Client: The target is a lumazine-binding protein from Flavobacteriaceae, possibly just one domain: MKRFSFSLLFFCLTFTISAQNSSEEEAIKKTVETFFEGFHARDSVIMKSVLADGVIVQTIGKAKSGEIKLHQEDIHKVLKGIVSIPLDTDFKEVLHSFEIKIDGAMANAWTPYSLYINEEFSHCGVNNFQLFKENGDWKIIYLIDTRRREGCEEKKLK

The starting nanobody is: QVQLQESGGGLVQPGGSLRLSCAASGFTLSGYIMGWFRQAPGKEREFVAASNPVGGETNYADSVKGRFTISTDNAKNTVYLQMNSLNSGDTAVYYCAARLNIRGTYLRDFEPDYWGQGTQVTVSS

Predicted complex (target, then binder):
Amino acid sequence: MKRFSFSLLFFCLTFTISAQNSSEEEAIKKTVETFFEGFHARDSVIMKSVLADGVIVQTIGKAKSGEIKLHQEDIHKVLKGIVSIPLDTDFKEVLHSFEIKIDGAMANAWTPYSLYINEEFSHCGVNNFQLFKENGDWKIIYLIDTRRREGCEEKKLK
Amino acid sequence: QVQLQESGGGLVQPGGSLRLSCAASGFTLSGYIMGWFRQAPGKEREFVAASNPVGGETNYADSVKGRFTISTDNAKNTVYLQMNSLNSGDTAVYYCAARLNIRGTYLRDFEPDYWGQGTQVTVSS
């Protein structure tokens, strides 16, 4: 009777942990998707709703000279830039997958992407999101991405 | 169809001035960081100048700072490069470039989305 109760308790604990991680993965994915909803709509209110205060944004890219550069972005300037893009300019960032790791109130989301401008392929890379869960909500605290035109899986926009 | 078309290149004496124009078609200029690059014979294409449509922030290569001025005319969908005090080191093909303004003002450090065909500037006596 004691061995049965102990084995059943251990089995229930592992199920509960697994279900909670799946629920958190969907919530983190939702946070990232909400950011891109705002991005595509040029809506800084939607984008800010999932950004933490003091969010750090960086980009790694290759200059025409071939030099690899790391740049700190000013999030205020980034948001203003996006909002100011005229509606007759169409752009779409397609996320190809989500790889999510979670440790308590900290998470990472690794999202390979392709960007299209007016339905034509522009560039690809990976978004690397760091997230913090505050008051039940996952917020982006750090975003770094890569940008390149080589080594991409160019896909038709759907 | 997106196109960038440069004009205004030519032969100029040292100390002279030229104004390059780049007419954009197929997109609205105000959504893009616009810039100029140049390529001298036997050299790599290098950054010259960029203008962010939000806030009017500009950035220049050290070799042209104080001599060159980038500007835009949204009504004409055109970006300009005013080049003053030209010297032989400025001889190059000049390219207009554009990048969608989704990452700020770092045109010098990232591949542009679009390139123009280029216009030749030759500084000689």

Where do they meet?

Consultant: Numbering each chain sequentially, the binder's CDR3 reaches the target's hydrophobic Phe39, Ile82, Ile85, Phe91 and Ile117, along with His71, Asp145, Arg147 and Arg149. CDR1 lies by the target loop from Pro86 to Thr89, and CDR2 by the helix carrying Lys77 and Lys80. All structures and binding changes here come from computer prediction, with no laboratory measurement. Each variant is compared with the template, the best design so far.

Client: What about phenylalanine in place of Asp113, in CDR3?

Consultant: That is predicted to weaken binding greatly. The aspartate hydrogen-bonds to the target's Ser122 and forms a salt bridge with its Arg149. Phenylalanine can do neither, which may be why no reliable binding arrangement emerges.

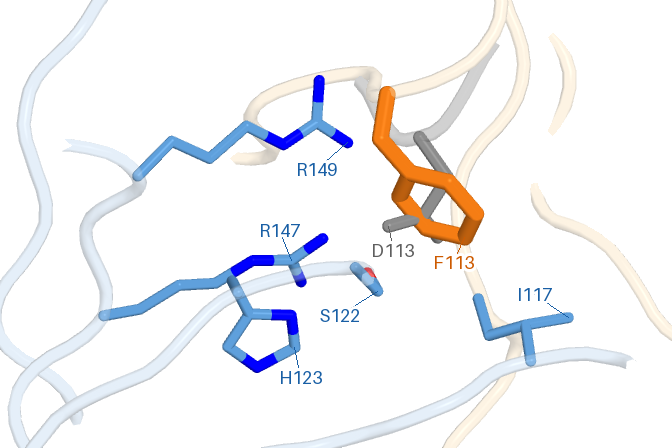
Phenylalanine in place of Asp113, overlaid on the template's pose near Ser122 and Arg149, with the old side chain gray, the new one orange and target residues blue. Dashes in these pictures mark polar contacts in a single prediction; some don't hold up in repeat predictions, and the text doesn't count them.

Client: And leucine in place of Asn101, also in CDR3?

Consultant: It is expected to hurt badly. Asparagine only grazes the target's Gly81, Ile82 and Ile85. Leucine rests against Gly81, but the binder's neighboring Ile102 loses Ile82, so the branched side chain may displace the loop.

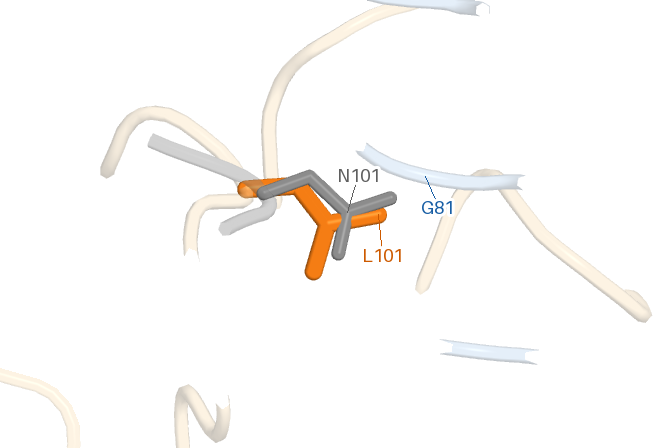
Leucine in place of Asn101, with the target's Gly81.

Client: Suppose we combine valine in place of Met34 in CDR1 with aspartate in place of Glu111 and leucine in place of Asp113 in CDR3?

Consultant: The set is predicted to be very harmful. Position 34 makes no lasting target contact either way. Asp111 gains a salt bridge to the target's Arg149, while Leu113 keeps touching Ile117 but gives up the bonds to Ser122 and Arg149. That loss is a plausible cause, though this variant cannot separate the mutations.

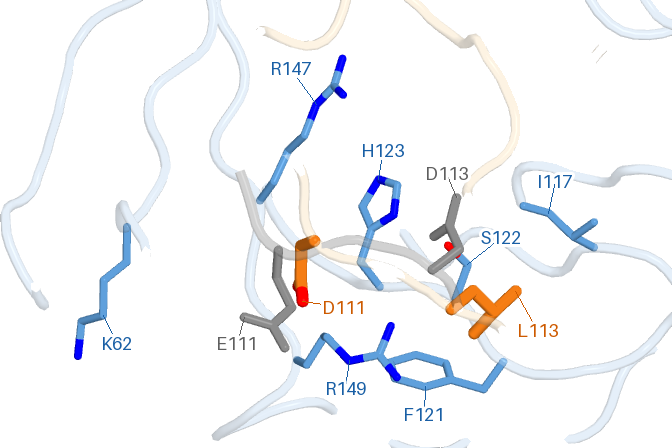
Leucine in place of Asp113 and aspartate in place of Glu111, near the target's Ile117, Ser122 and Arg149.

Client: How about tyrosine in place of Arg99, aspartate in place of Asn101 and glutamate in place of Asp109, all in CDR3?

Consultant: Predicted binding weakens sharply. Tyr99 removes a positive charge near the target's Arg147, and Asp101 pairs with that arginine. However, Glu109 trades a salt bridge with the target's Lys69 for a hydrogen bond to His71, and the binder loses contacts with Lys80, Ile85 and Pro86. Better charge matching may come at the expense of overall fit.

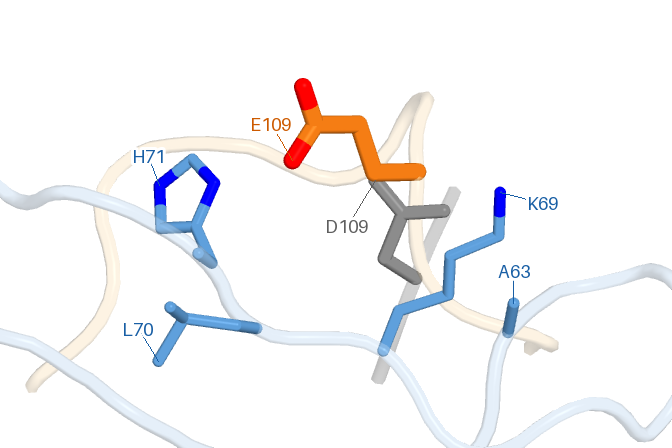
Glutamate in place of Asp109, near the target's Lys69 and His71.

Client: What does valine in place of Gly55 do in CDR2?

Consultant: It is predicted to strengthen binding, and this variant becomes the template. Glycine makes no lasting contact, whereas valine lies against the target's Lys77 and Lys80. The long hydrocarbon stems of lysines probably offer a good surface for a small nonpolar group.

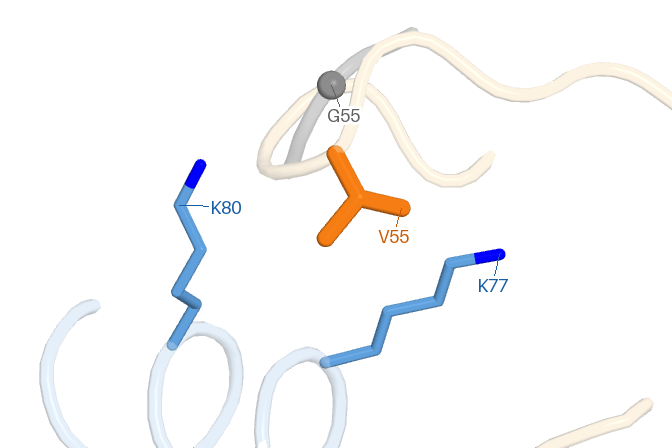
Valine in place of Gly55, with the target's Lys77 and Lys80.

Client: And valine in place of Thr105, in CDR3?

Consultant: Expect it to hurt a great deal. Threonine just brushes the target's Glu73. Valine touches both Glu73 and His71, but the binder's Tyr106 loses His71. Replacing a hydroxyl with a methyl may be a poor match for these polar neighbors.

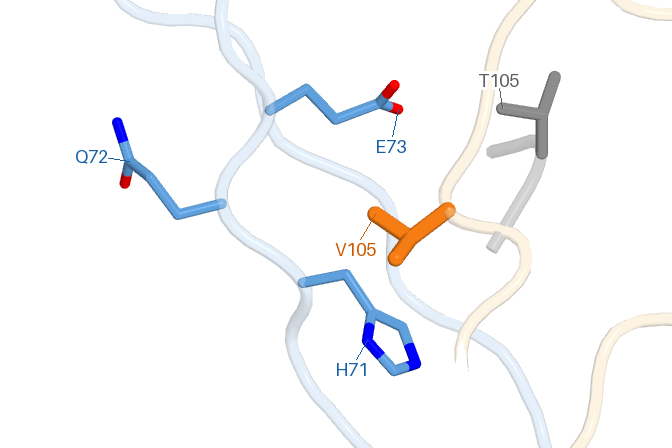
Valine in place of Thr105, beside the target's His71 and Glu73.

Client: What about serine in place of Tyr106, next along the loop?

Consultant: That is predicted to be harmful. The tyrosine ring lies against the target's His71, which serine hardly reaches, and the binder's Arg103 and Glu111 lose contacts too. In this template, the ring may help steady the loop.

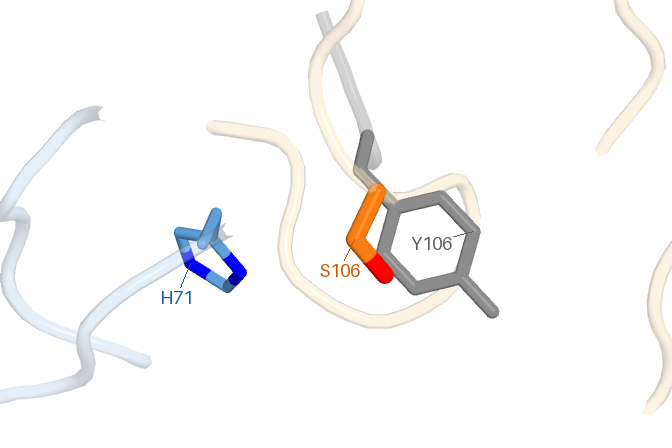
Serine in place of Tyr106, with the target's His71.

Client: What happens with valine in place of Met34 by itself?

Consultant: It is expected to help, and it joins the template. Neither side chain makes a lasting target contact, so the contacts don't readily explain the gain. This position usually points into the nanobody's core, suggesting an indirect effect. Elsewhere, the binder's Thr105 gains a hydrogen bond to the target's Glu73.

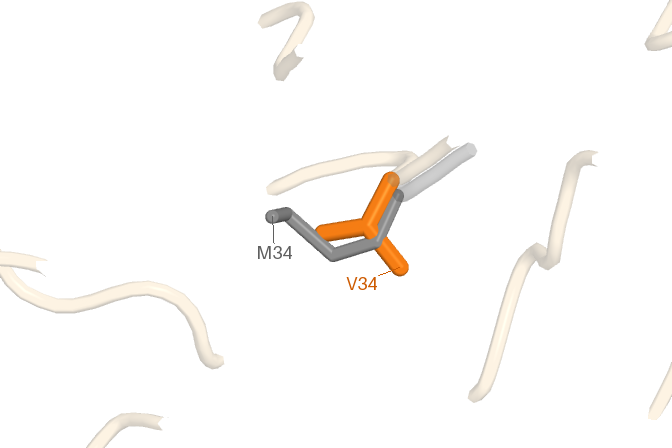
Valine in place of Met34, with no target residue close enough to draw.

Client: Now take aspartate in place of Ser30 in CDR1, with glycine in place of Arg99 and serine in place of Tyr106 in CDR3.

Consultant: Together they are predicted to be helpful, and all three carry forward. Position 30 only skims the target's Ser84 and Pro86, before and after. Gly99 removes the positive charge beside Arg147, while Ser106 gives up Thr59 and His71. The binder's Thr28 and Tyr32 gain hydrogen bonds to the target's Asp88 and Thr89. Relieved repulsion may contribute, but no single mutation can take the credit, and Ser106 alone is unfavorable in the earlier template.

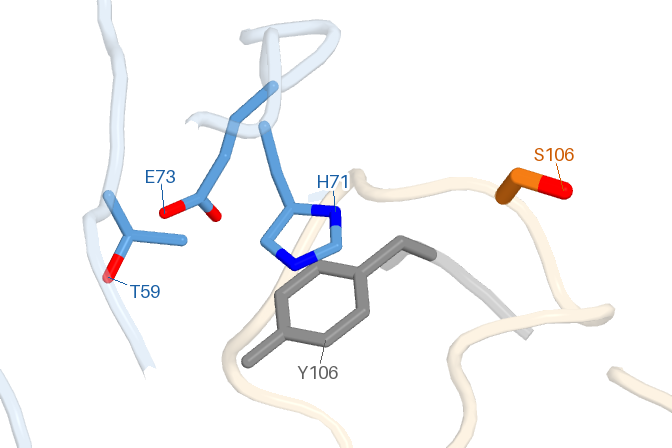
Serine in place of Tyr106, near the target's Thr59, His71 and Glu73.

Client: How does tyrosine in place of Val54 fare in CDR2?

Consultant: It is predicted to be severely harmful. Valine nestles against the target's Lys80 and Ser84, whereas tyrosine yields no trustworthy model of the complex. The ring is probably too large for that spot on the helix.

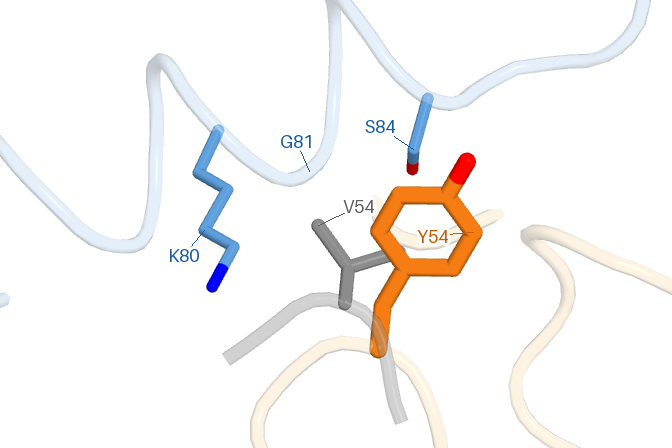
Tyrosine in place of Val54, with the target's Lys80, Gly81 and Ser84.

Client: And glycine in place of Asp30, in CDR1?

Consultant: That is expected to hurt. Both residues only graze the target's Ser84 and Pro86, so local contacts give no explanation. Glycine may loosen the loop, and farther away the binder's Glu111 loses its salt bridge to the target's Arg147.

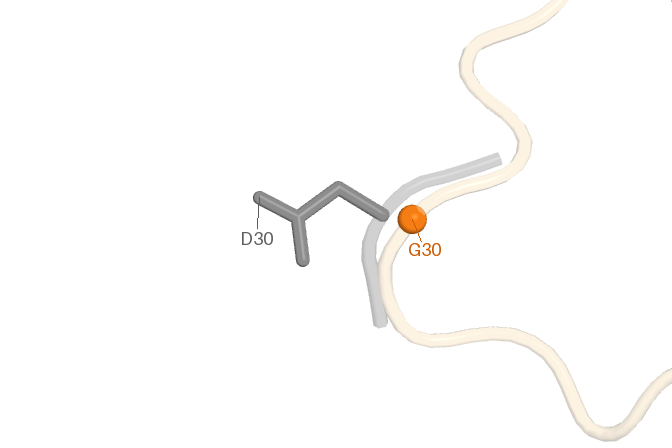
Glycine in place of Asp30, with no target residue near enough to show.

Client: What about aspartate in place of Gly104, in CDR3?

Consultant: It is predicted to be harmless but no real gain, so the template keeps glycine. The glycine backbone hydrogen-bonds to the target's Glu73 and Asp74. Aspartate still bonds to both and also touches Lys77, but the binder's Thr105 and Asp109 lose interactions. The changes may simply cancel.

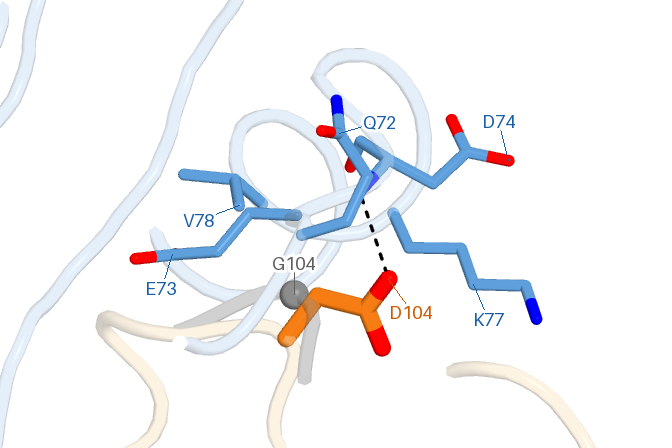
Aspartate in place of Gly104, near the target's Glu73, Asp74 and Lys77.

Client: Consider valine in place of Thr28 in CDR1, plus threonine in place of Asn101 and histidine in place of Ile102 in CDR3.

Consultant: This combination is predicted to weaken binding drastically, leaving no dependable docking. In the template, Thr28 hydrogen-bonds to the target's Asp88, Asn101 bonds backbone to backbone with Ile82, and Ile102 sits against Phe39 and Ile82. Valine lacks the hydroxyl, threonine branches near the backbone, and histidine brings polarity to a greasy patch. Any of these could be responsible.

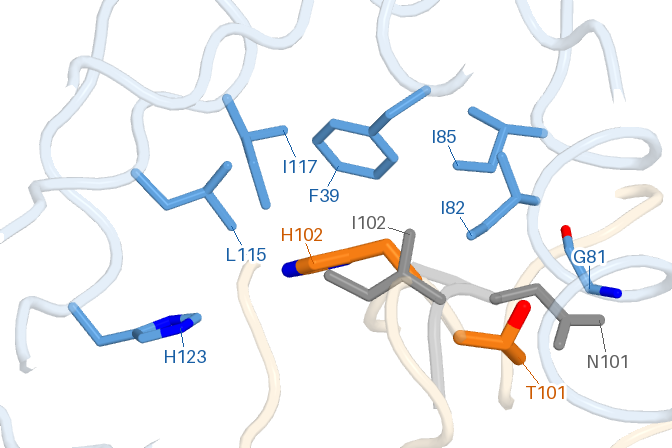
Histidine in place of Ile102 and threonine in place of Asn101, near the target's Phe39, Gly81 and Ile82.

Client: And tryptophan in place of Leu100, in CDR3?

Consultant: A large loss of binding is predicted. Leucine fits among the target's Ile85, Phe91 and Ile117, while the tryptophan variant finds no convincing placement. Both are hydrophobic, so size is the likelier problem.

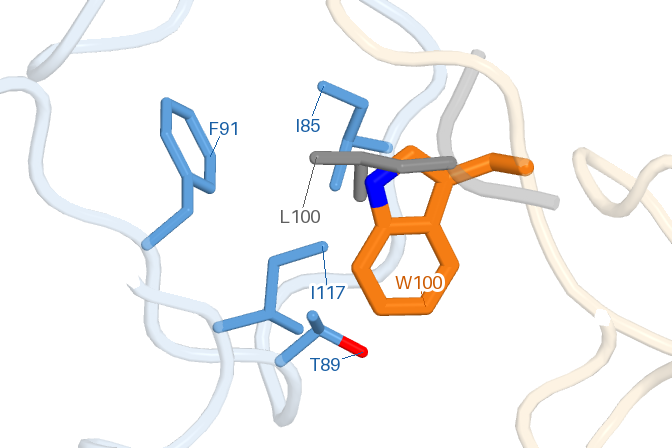
Tryptophan in place of Leu100, with the target's Ile85, Phe91 and Ile117.

Client: What about leucine in place of Val54, in CDR2?

Consultant: It is expected to hurt substantially. Leucine keeps valine's contact with the target's Ser84 but loses Lys80, as does the binder's adjacent Val55. As with tyrosine, extra bulk seems to disturb the fit against the helix.

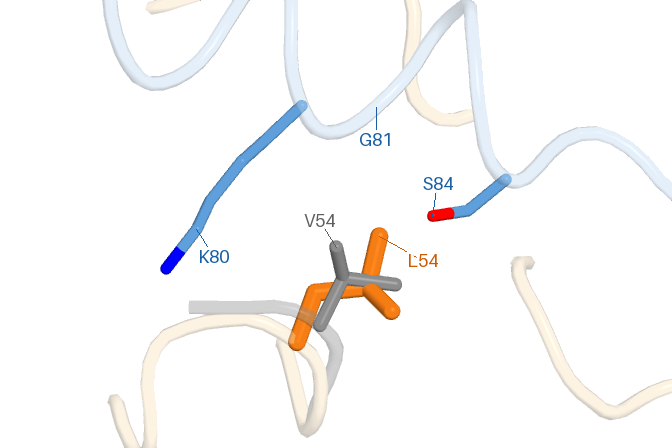
Leucine in place of Val54, beside the target's Lys80, Gly81 and Ser84.

Client: And methionine in place of Arg103, in CDR3?

Consultant: The mutation is predicted to weaken binding. Arginine forms salt bridges with the target's Glu73 and Asp145, despite lying near the like-charged Arg147. Methionine touches Val78 instead, and the binder's Ile102, Gly104 and Thr105 all lose contacts. The charge pairing apparently helps hold this stretch in position.

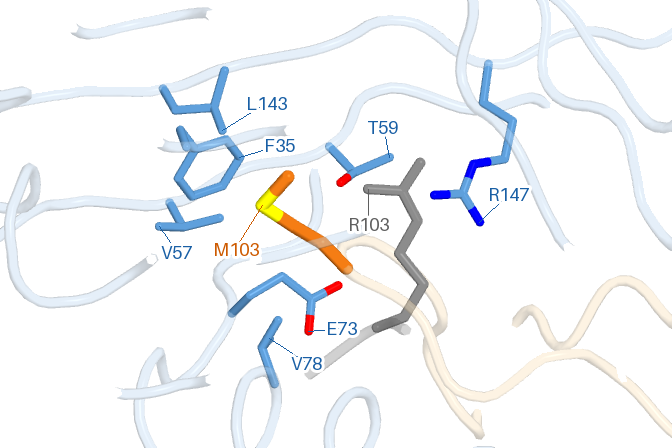
Methionine in place of Arg103, near the target's Glu73, Val78 and Arg147.

Client: Which design comes out best overall?

Consultant: It is the template carrying Asp30, Val34, Val55, Gly99 and Ser106. It has a confidently modelled interface and is predicted to bind far better than the start: QVQLQESGGGLVQPGGSLRLSCAASGFTLDGYIVGWFRQAPGKEREFVAASNPVVGETNYADSVKGRFTISTDNAKNTVYLQMNSLNSGDTAVYYCAAGLNIRGTSLRDFEPDYWGQGTQVTVSS

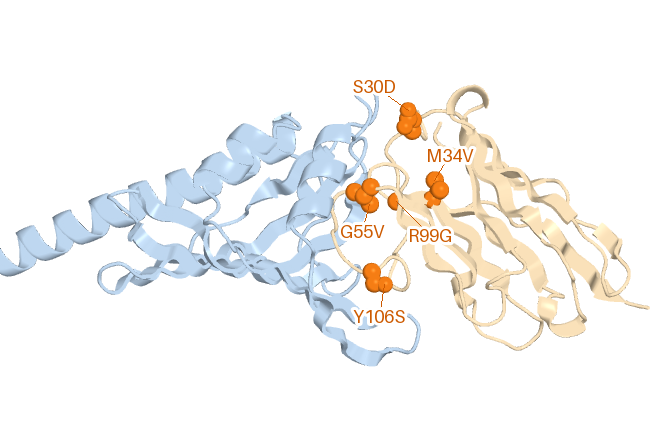
The whole final complex, with the target pale blue, the binder pale orange and side chains that differ from the start as orange spheres.

Client: So what does this target want from a binder?

Consultant: The predictions favor moderately sized hydrophobic side chains at its greasy patch: the binder's Leu100 against Ile85, Phe91 and Ile117, and Ile102 against Phe39 and Ile82. Compact valines at binder positions 54 and 55 suit the helix bearing Lys77 and Lys80.

Around these, they favor matched polar groups: the binder's Arg103 for Glu73 and Asp145, Asp113 for Ser122 and Arg149, and Glu111 for Arg147. Thr28 and Tyr32 hydrogen-bond to the target's loop at Asp88 and Thr89. Away from the interface, valine is preferred to methionine at binder position 34.

They argue against extra bulk at binder positions 54 and 100, glycine at 30, and nonpolar replacements for Asn101, Arg103, Thr105 or Asp113. A new contact is of little predicted value when its neighbors lose theirs.